Substitutions in a nanobody designed against YhbY

The target was the bacterial ribosome assembly RNA-binding protein YhbY.

Target sequence: MAPLAGFQRKYLRGIAHHMRPVVTIGKEGLSPSVLGAVETALDAHELIKVKFADFKEKEQKHEIASRIETGAHCEVVGMIGHVVLFFRQQPDPERRKVQLPGRMD

Starting nanobody (VHH), numbered sequentially along the chain: QVQLVESGGGMVQPGGSLRLSCAASGFTFSKVAMSWVRRAPGKGPEWVSYINKWGNFTLYADSVKGRFTISRDNAKNTLYLQMNSLKPEDTALYYCARQDGATGEMAYWGQGTQVTVSS

The predicted pose of the binder on its target:
Amino acid sequence: MAPLAGFQRKYLRGIAHHMRPVVTIGKEGLSPSVLGAVETALDAHELIKVKFADFKEKEQKHEIASRIETGAHCEVVGMIGHVVLFFRQQPDPERRKVQLPGRMD
Amino acid sequence: QVQLVESGGGMVQPGGSLRLSCAASGFTFSKVAMSWVRRAPGKGPEWVSYINKWGNFTLYADSVKGRFTISRDNAKNTLYLQMNSLKPEDTALYYCARQDGATGEMAYWGQGTQVTVSS
Repeated sequence: MAPLAGFQRKYLRGIAHHMRPVVTIGKEGLSPSVLGAVETALDAHELIKVKFADFKEKEQKHEIASRIETGAHCEVVGMIGHVVLFFRQQPDPERRKVQLPGRMD
Repeated sequence: QVQLVESGGGMVQPGGSLRLSCAASGFTFSKVAMSWVRRAPGKGPEWVSYINKWGNFTLYADSVKGRFTISRDNAKNTLYLQMNSLKPEDTALYYCARQDGATGEMAYWGQGTQVTVSS
């Protein structure tokens, strides 16, 4: 998957406003269980919200989000409070649920 | 039929090293995240390490960080665990396990390989 363009990231954040978190990260942080849940959710929905259930500092949340990007080969699209948005496009075009806006040329 | 066959265990002195292998068959190995799990005498299963399906992201239990290294060779359908600086508390039966994404649960399929660390 090619890196998302800025306008694509803005689009994804826009459609995510009303979405509910589908994965929760507790006080133990990142685990095989959390990564499995993220993988399953990305395969099903492409665009997901992941919630931090307990207090974590901003730097801790960014670190965990970065590790999820590596662990699930996805992209952070935004972070709002205790919620992080991740996106991974389905490689099979027929299974895609999120239609990314195309380039203007 | 899914098969996971562990090998490479043995008896070593404290401070020694062992390299465990897990040969996988009956499924597409490169599409599945994998873990090592151990069971010490009289204890339940303890997760040891995790590697994603691409092999470029790993997690370790605190008790083994800095001493154990998980890796995989997707061309050979093989998972590895390099164990250095072994301690008596590492004595256990070691299993490799699939990390099923749909349930988030691990599955064991082999008999395990025994690691014994003793003077």

All structures and effects on binding were predicted by a computational model, and none was measured.

(1) The starting nanobody, the first template, received Y50F in CDR2 and A102M in CDR3. Y50 had packed against target P32 and L35, while A102 had only grazed target T40. The pair was predicted to weaken binding greatly and was not kept. No reliable binding mode emerged, so the loss of the tyrosine hydroxyl and the added bulk of methionine both remained possible causes.

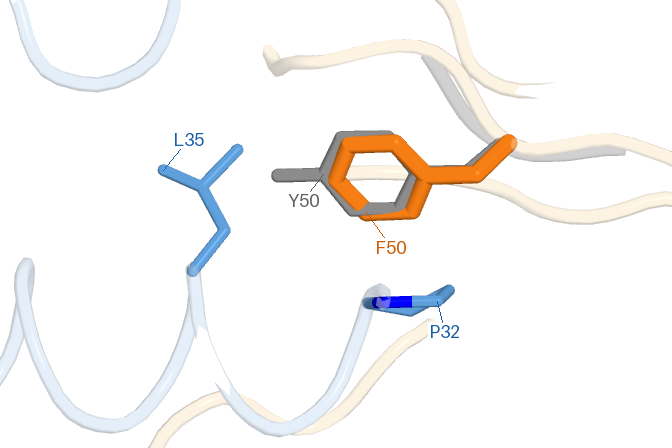
Y50F beside target P32 and L35, with the old side chain in gray, the new one in orange and target residues in blue. Dashes in these pictures mark polar contacts in a single prediction; the discussion ignores those that don't recur across predictions.

(2) N56R in CDR2 was combined with G101I in CDR3. N56 had lain against target H73 and hydrogen-bonded to it, and the G101 backbone had hydrogen-bonded to target T40. This design came out far behind the template in the prediction and could not be placed confidently on the target. Arginine may have been too long for the histidine contact, or the β-branched isoleucine may have strained the loop.

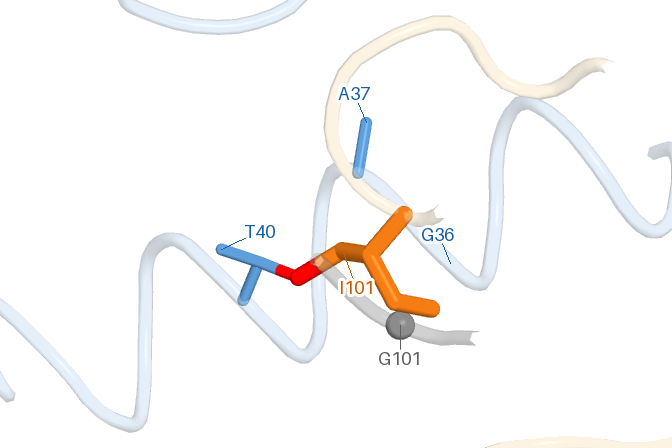
G101I near target G36, A37 and T40.

(3) W54R replaced a CDR2 tryptophan that had rested on target A72 and H73, and G101T replaced the glycine bonded to target T40. The design was expected to be a much weaker binder than the template. Its position on the target was uncertain. Arginine would have exchanged a broad aromatic face for a positive charge near target R88, while threonine again put a β-branch at binder position 101, and either could have been costly.

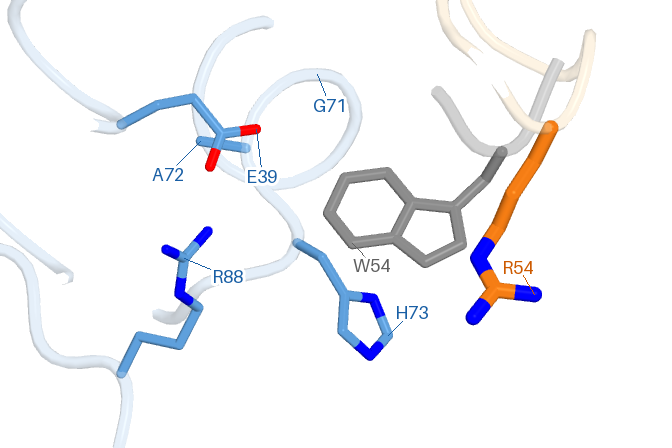
W54R with target E39, G71, A72, H73 and R88.

(4) S35R in CDR1 was paired with A102T. S35 had made no consistent contact, and A102 had brushed target T40. The substitutions were predicted to improve binding, and this design became the template. Binder R35 reached target P32, binder L59 gained a contact with target L35, and T102 remained at the fringe of target T40. The longer side chain at binder position 35 plausibly filled space beside the proline, although its effect was not separated from that of A102T.

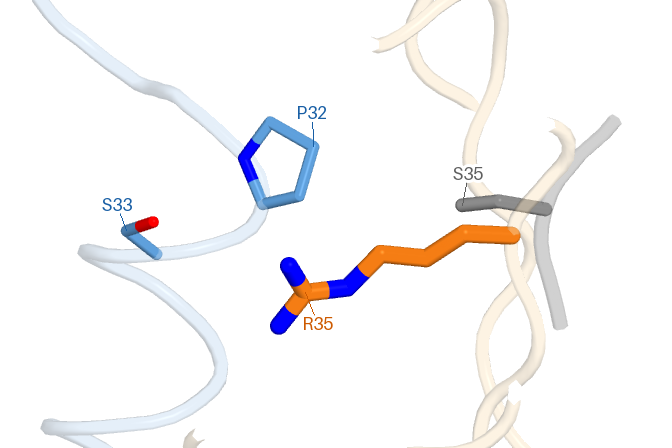
S35R beside target P32 and S33.

(5) The new template received Y50N, N56D and G104L. Y50 had covered target P32 and L35, N56 had hydrogen-bonded to target H73, and G104 in CDR3 had lightly touched target G36 and T40. The design came out behind in the prediction and was set aside. D56 kept the hydrogen bond and also packed against the histidine, but N50 reached only target P32 and L104 made no lasting contact. Both packing contacts gained in design 4 disappeared. Thinner coverage of target P32 and L35 was the likeliest explanation.

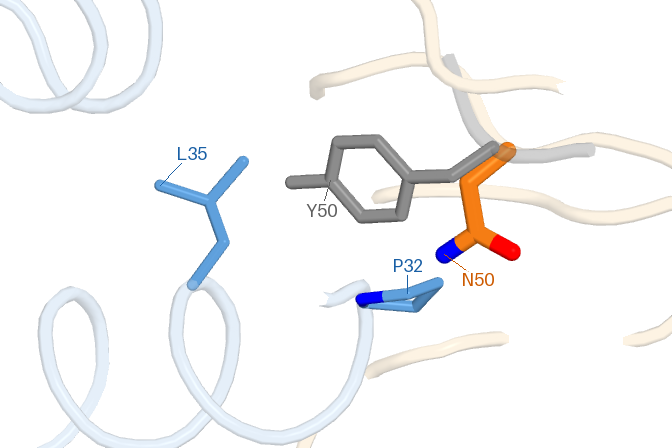
Y50N next to target P32 and L35.

(6) F57W in CDR2 was made together with T103S in CDR3. F57 had nestled among target L30, L35, R67, T70 and G71, whereas T103 had scarcely met target T40. The pair was predicted to impair binding severely relative to the template, and no dependable complex was obtained. Because T103 was peripheral, the more probable cause was an indole too large for the phenylalanine's site.

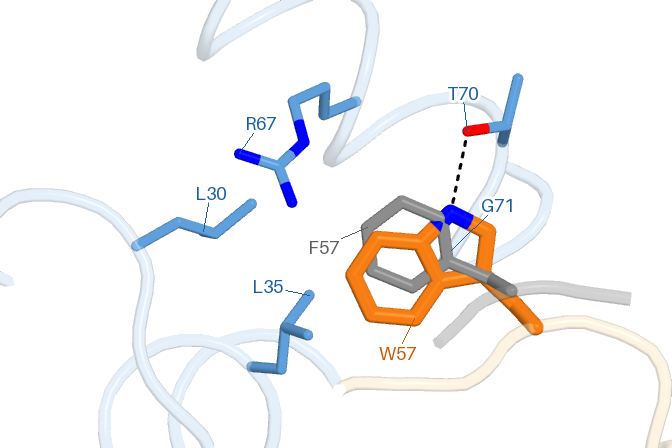
F57W among target L30, L35, R67, T70 and G71.

(7) F57L changed the same phenylalanine, and G104D changed the glycine at the edge of target G36 and T40. The result was expected to be a far weaker binder than the template. L57 retained target L35 and G71 but lost L30, R67 and T70, and D104 only skimmed target S33. Hydrogen bonds appeared from binder N56 to the target T70 backbone and from the binder T58 backbone to target R67, and binder Q99 packed against target P32. These gains apparently could not offset the missing ring, though the new aspartate may also have contributed.

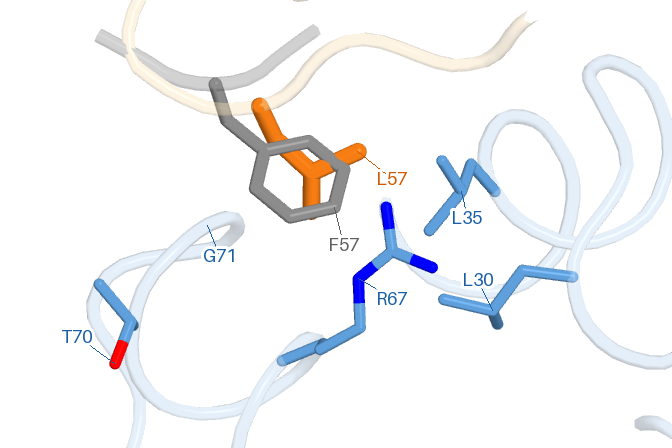
F57L among target L30, L35, R67, T70 and G71.

(8) R35F and Y50K altered two residues that had contacted target P32, with Y50 also touching target L35. In the prediction, the design fell far behind the template and had no well-defined binding mode. Lysine may have been ill suited to this nonpolar patch, where its charge would be shielded from water, and a rigid ring at binder position 35 may have crowded the site.

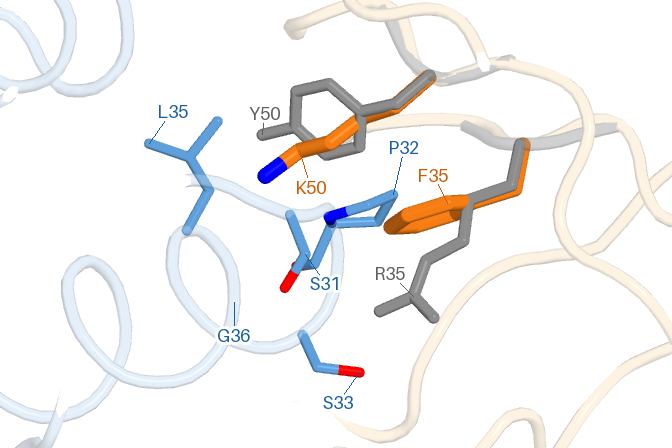
Y50K and R35F, laid onto the template's pose, with target S31, P32, S33, L35 and G36.

(9) Y50T shortened the side chain lying on target P32 and L35, and G104A added a methyl group near target G36 and T40. Together they were predicted to weaken binding sharply, and the template was retained. The model gave no trustworthy arrangement of the two proteins. Threonine probably could not reproduce the tyrosine's fit, although CDR3 may also have needed the flexibility of G104.

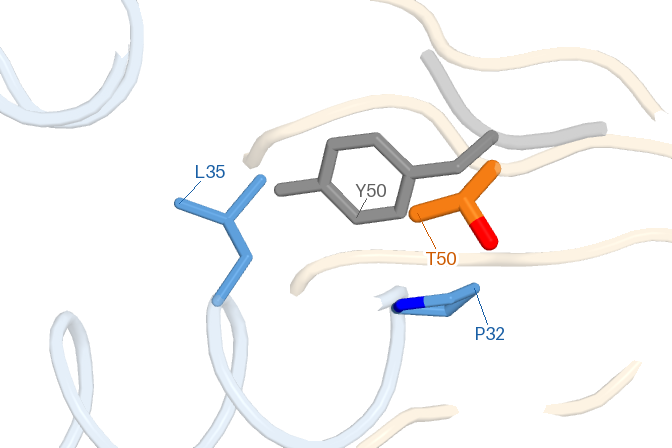
Y50T beside target P32 and L35.

(10) N56Q lengthened the amide bonded to target H73, and G104T replaced the glycine that had grazed target G36 and T40. This design was expected to be a weaker binder than the template. Q56 nevertheless kept the histidine bond and added one to the target T70 backbone, while T104 had no stable partner. The contacts did not explain the outcome.

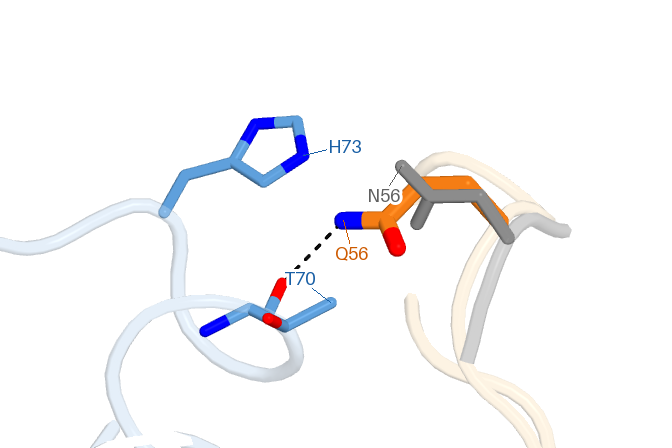
N56Q with target T70 and H73.

(11) R35S restored the starting serine where arginine had met target P32, and W54R replaced the tryptophan on target A72 and H73. The combination was predicted to impair binding greatly and was dropped. No reliable complex was modelled. Design 3 had fared similarly with a different second substitution, which pointed to W54R as a liability, though lost packing at binder position 35 may have added to it.

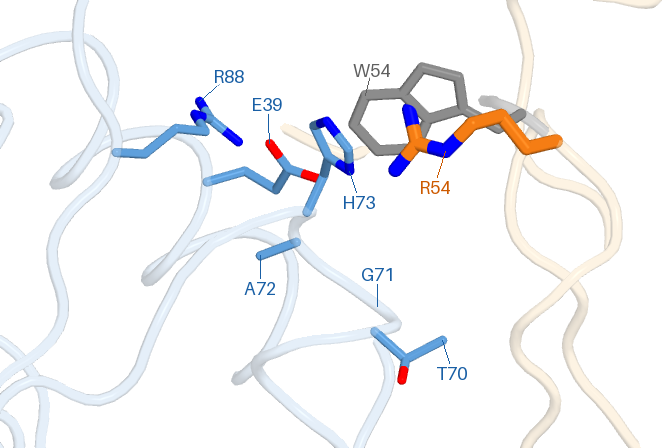
W54R with target E39, T70, G71, A72, H73 and R88.

(12) R35S was next combined with N52Q in CDR2 and G104Y. R35 had leaned on target P32, N52 had hydrogen-bonded to the target G71 backbone, and G104 had been marginally in contact with target G36 and T40. The design came out far behind the template in the prediction, with its placement unresolved. A bond to the backbone demands precise reach, so the extra methylene of glutamine may have disrupted it, but the three effects could not be separated.

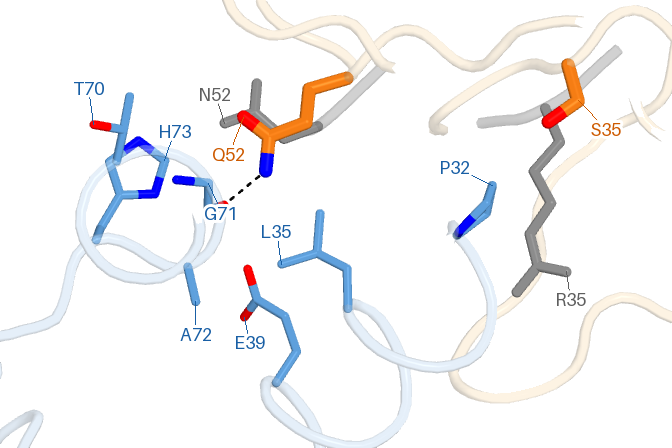
N52Q and R35S with target residues including P32, L35 and G71.

(13) R35L, G101N and T103Y were introduced together. In the template, R35 had packed against target P32, and G101 and T103 had only brushed target T40. The substitutions were predicted to strengthen binding, and this design became the template. Binder L35 kept the proline contact, the N101 backbone hydrogen-bonded to target T40, and Y103 made no persistent contact. Binder Q99 also gained a hydrogen bond to the target P32 backbone. Leucine may have supplied packing without a charge, and asparagine, which adopts glycine-like backbone angles more readily than isoleucine or threonine, may have suited the loop. No single substitution could be credited.

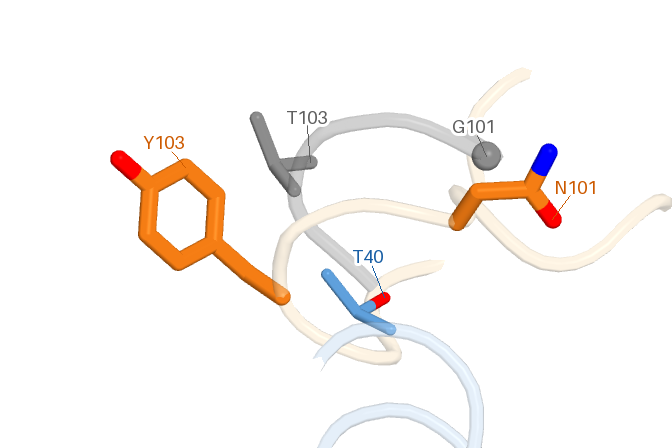
G101N and T103Y with target T40.

(14) This template received N52S, N56Q and Y103I. N52 had bonded to the target G71 backbone, N56 had bonded to and rested on target H73, and Y103 had lacked a regular partner. The design was expected to be a much weaker binder and was not kept. None of the new residues engaged the target consistently. Binder K53 lost its salt bridge to target E39, along with its proximity to the like-charged target R88, and binder L59 lost target L35. Changing the reach of both asparagines appeared to have loosened CDR2 more widely.

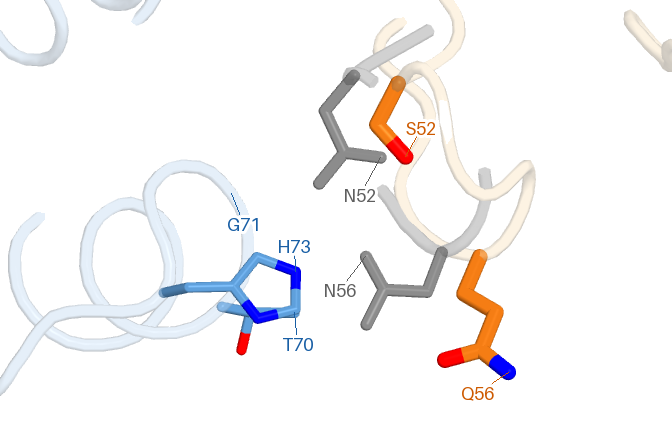
N52S and N56Q with target T70, G71 and H73.

(15) N52L and W54L put leucines in place of the asparagine bonded to target G71 and the tryptophan covering target A72 and H73. The prediction placed this design far behind the template and yielded no convincing binding mode. A leucine side chain cannot form hydrogen bonds and offers less surface than an indole, so the hold on this stretch of the target was probably reduced at both points.

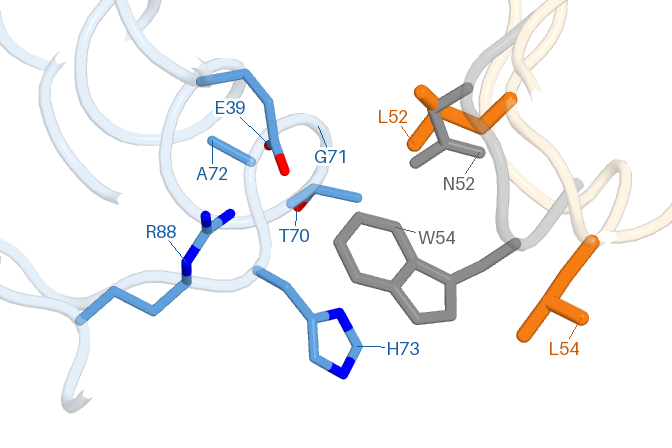
N52L and W54L with target residues including G71, A72 and H73.

(16) T58E and L59W changed adjacent CDR2 residues. T58 had just reached target R67, and L59 had packed against target L30, S31, P32 and L35. The pair was predicted to weaken binding greatly relative to the template, and the complex could not be modelled with confidence. Tryptophan may have overfilled the leucine's site, outweighing any attraction between the glutamate and target R67.

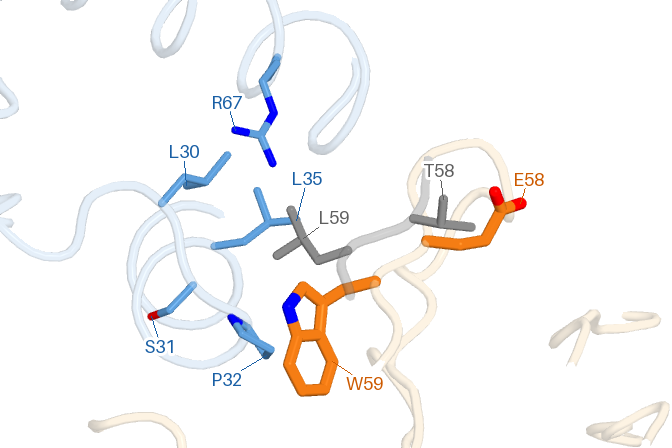
L59W and T58E with target L30, S31, P32, L35 and R67.

(17) F57T, L59F and Y103Q were combined. F57 and L59 had shared target L30 and L35, with F57 extending to target R67, T70 and G71 and L59 to target S31 and P32. Y103 had made no stable contact. The design was expected to be a far weaker binder than the template, and its orientation remained undetermined. Shrinking one hydrophobic side chain while enlarging its neighbor probably spoiled their joint fit.

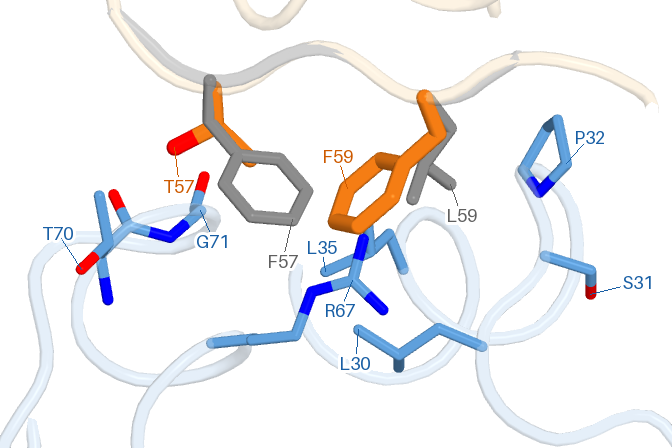
L59F and F57T, laid onto the template's pose, with target L30, S31, P32, L35, R67, T70 and G71.

(18) N56D replaced the asparagine that had bonded to and packed against target H73, and Y103T returned a position without consistent contacts to its starting threonine. The design came out ahead of the template in the prediction, and both substitutions were kept. D56 preserved both histidine contacts, and T103 found no lasting partner, so the contacts alone did not account for the gain. Aspartate has the reach of asparagine and, being charged, may have accepted a stronger hydrogen bond. If so, the accompanying substitutions had masked that benefit in design 5, but a contribution from Y103T could not be excluded.

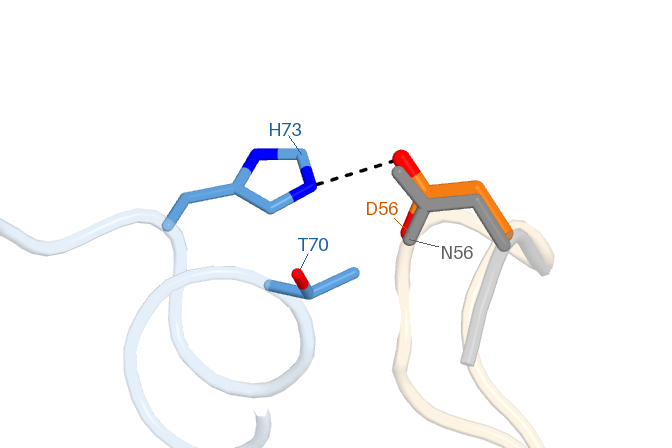
N56D with target T70 and H73.

Design 18 ranked highest overall and was expected to be a much stronger binder than the starting nanobody. It differed from the start by S35L, N56D, G101N and A102T, and its interface was modelled with confidence.

Final sequence: QVQLVESGGGMVQPGGSLRLSCAASGFTFSKVAMLWVRRAPGKGPEWVSYINKWGDFTLYADSVKGRFTISRDNAKNTLYLQMNSLKPEDTALYYCARQDNTTGEMAYWGQGTQVTVSS

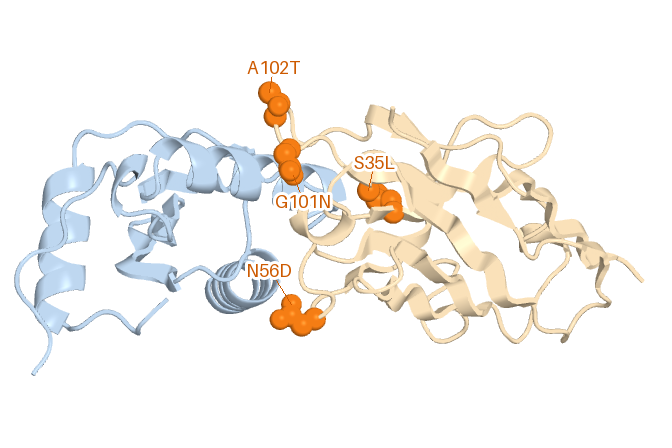
The whole final complex, with the target in pale blue, the binder in pale orange and side chains that differ from the start as orange spheres.

The predictions favored an interface carried mainly by CDR2, with closely fitted packing around target L30, P32 and L35. On the binder, this meant tyrosine at 50, phenylalanine at 57 and leucine at 59, with leucine at 35 and framework W47 also meeting the target proline. Along target G71 to H73, they favored a short amide at binder position 52, a broad aromatic ring at 54 and a short hydrogen-bonding side chain, aspartate or asparagine, at 56. Binder K53 paired with target E39 and binder Q99 bonded to the target P32 backbone, although these two residues, like W47, were never varied. At binder position 101, asparagine or glycine allowed a backbone hydrogen bond to target T40.

The predictions disfavored designs that replaced binder Y50, N52, W54, F57 or L59, even with similar residues, as well as those with a longer side chain at 56 or a β-branched one at 101. Every design that replaced binder G104 also fell behind, but each had altered a CDR2 contact too. Because substitutions were always made in combination, these preferences were inferred from patterns across designs.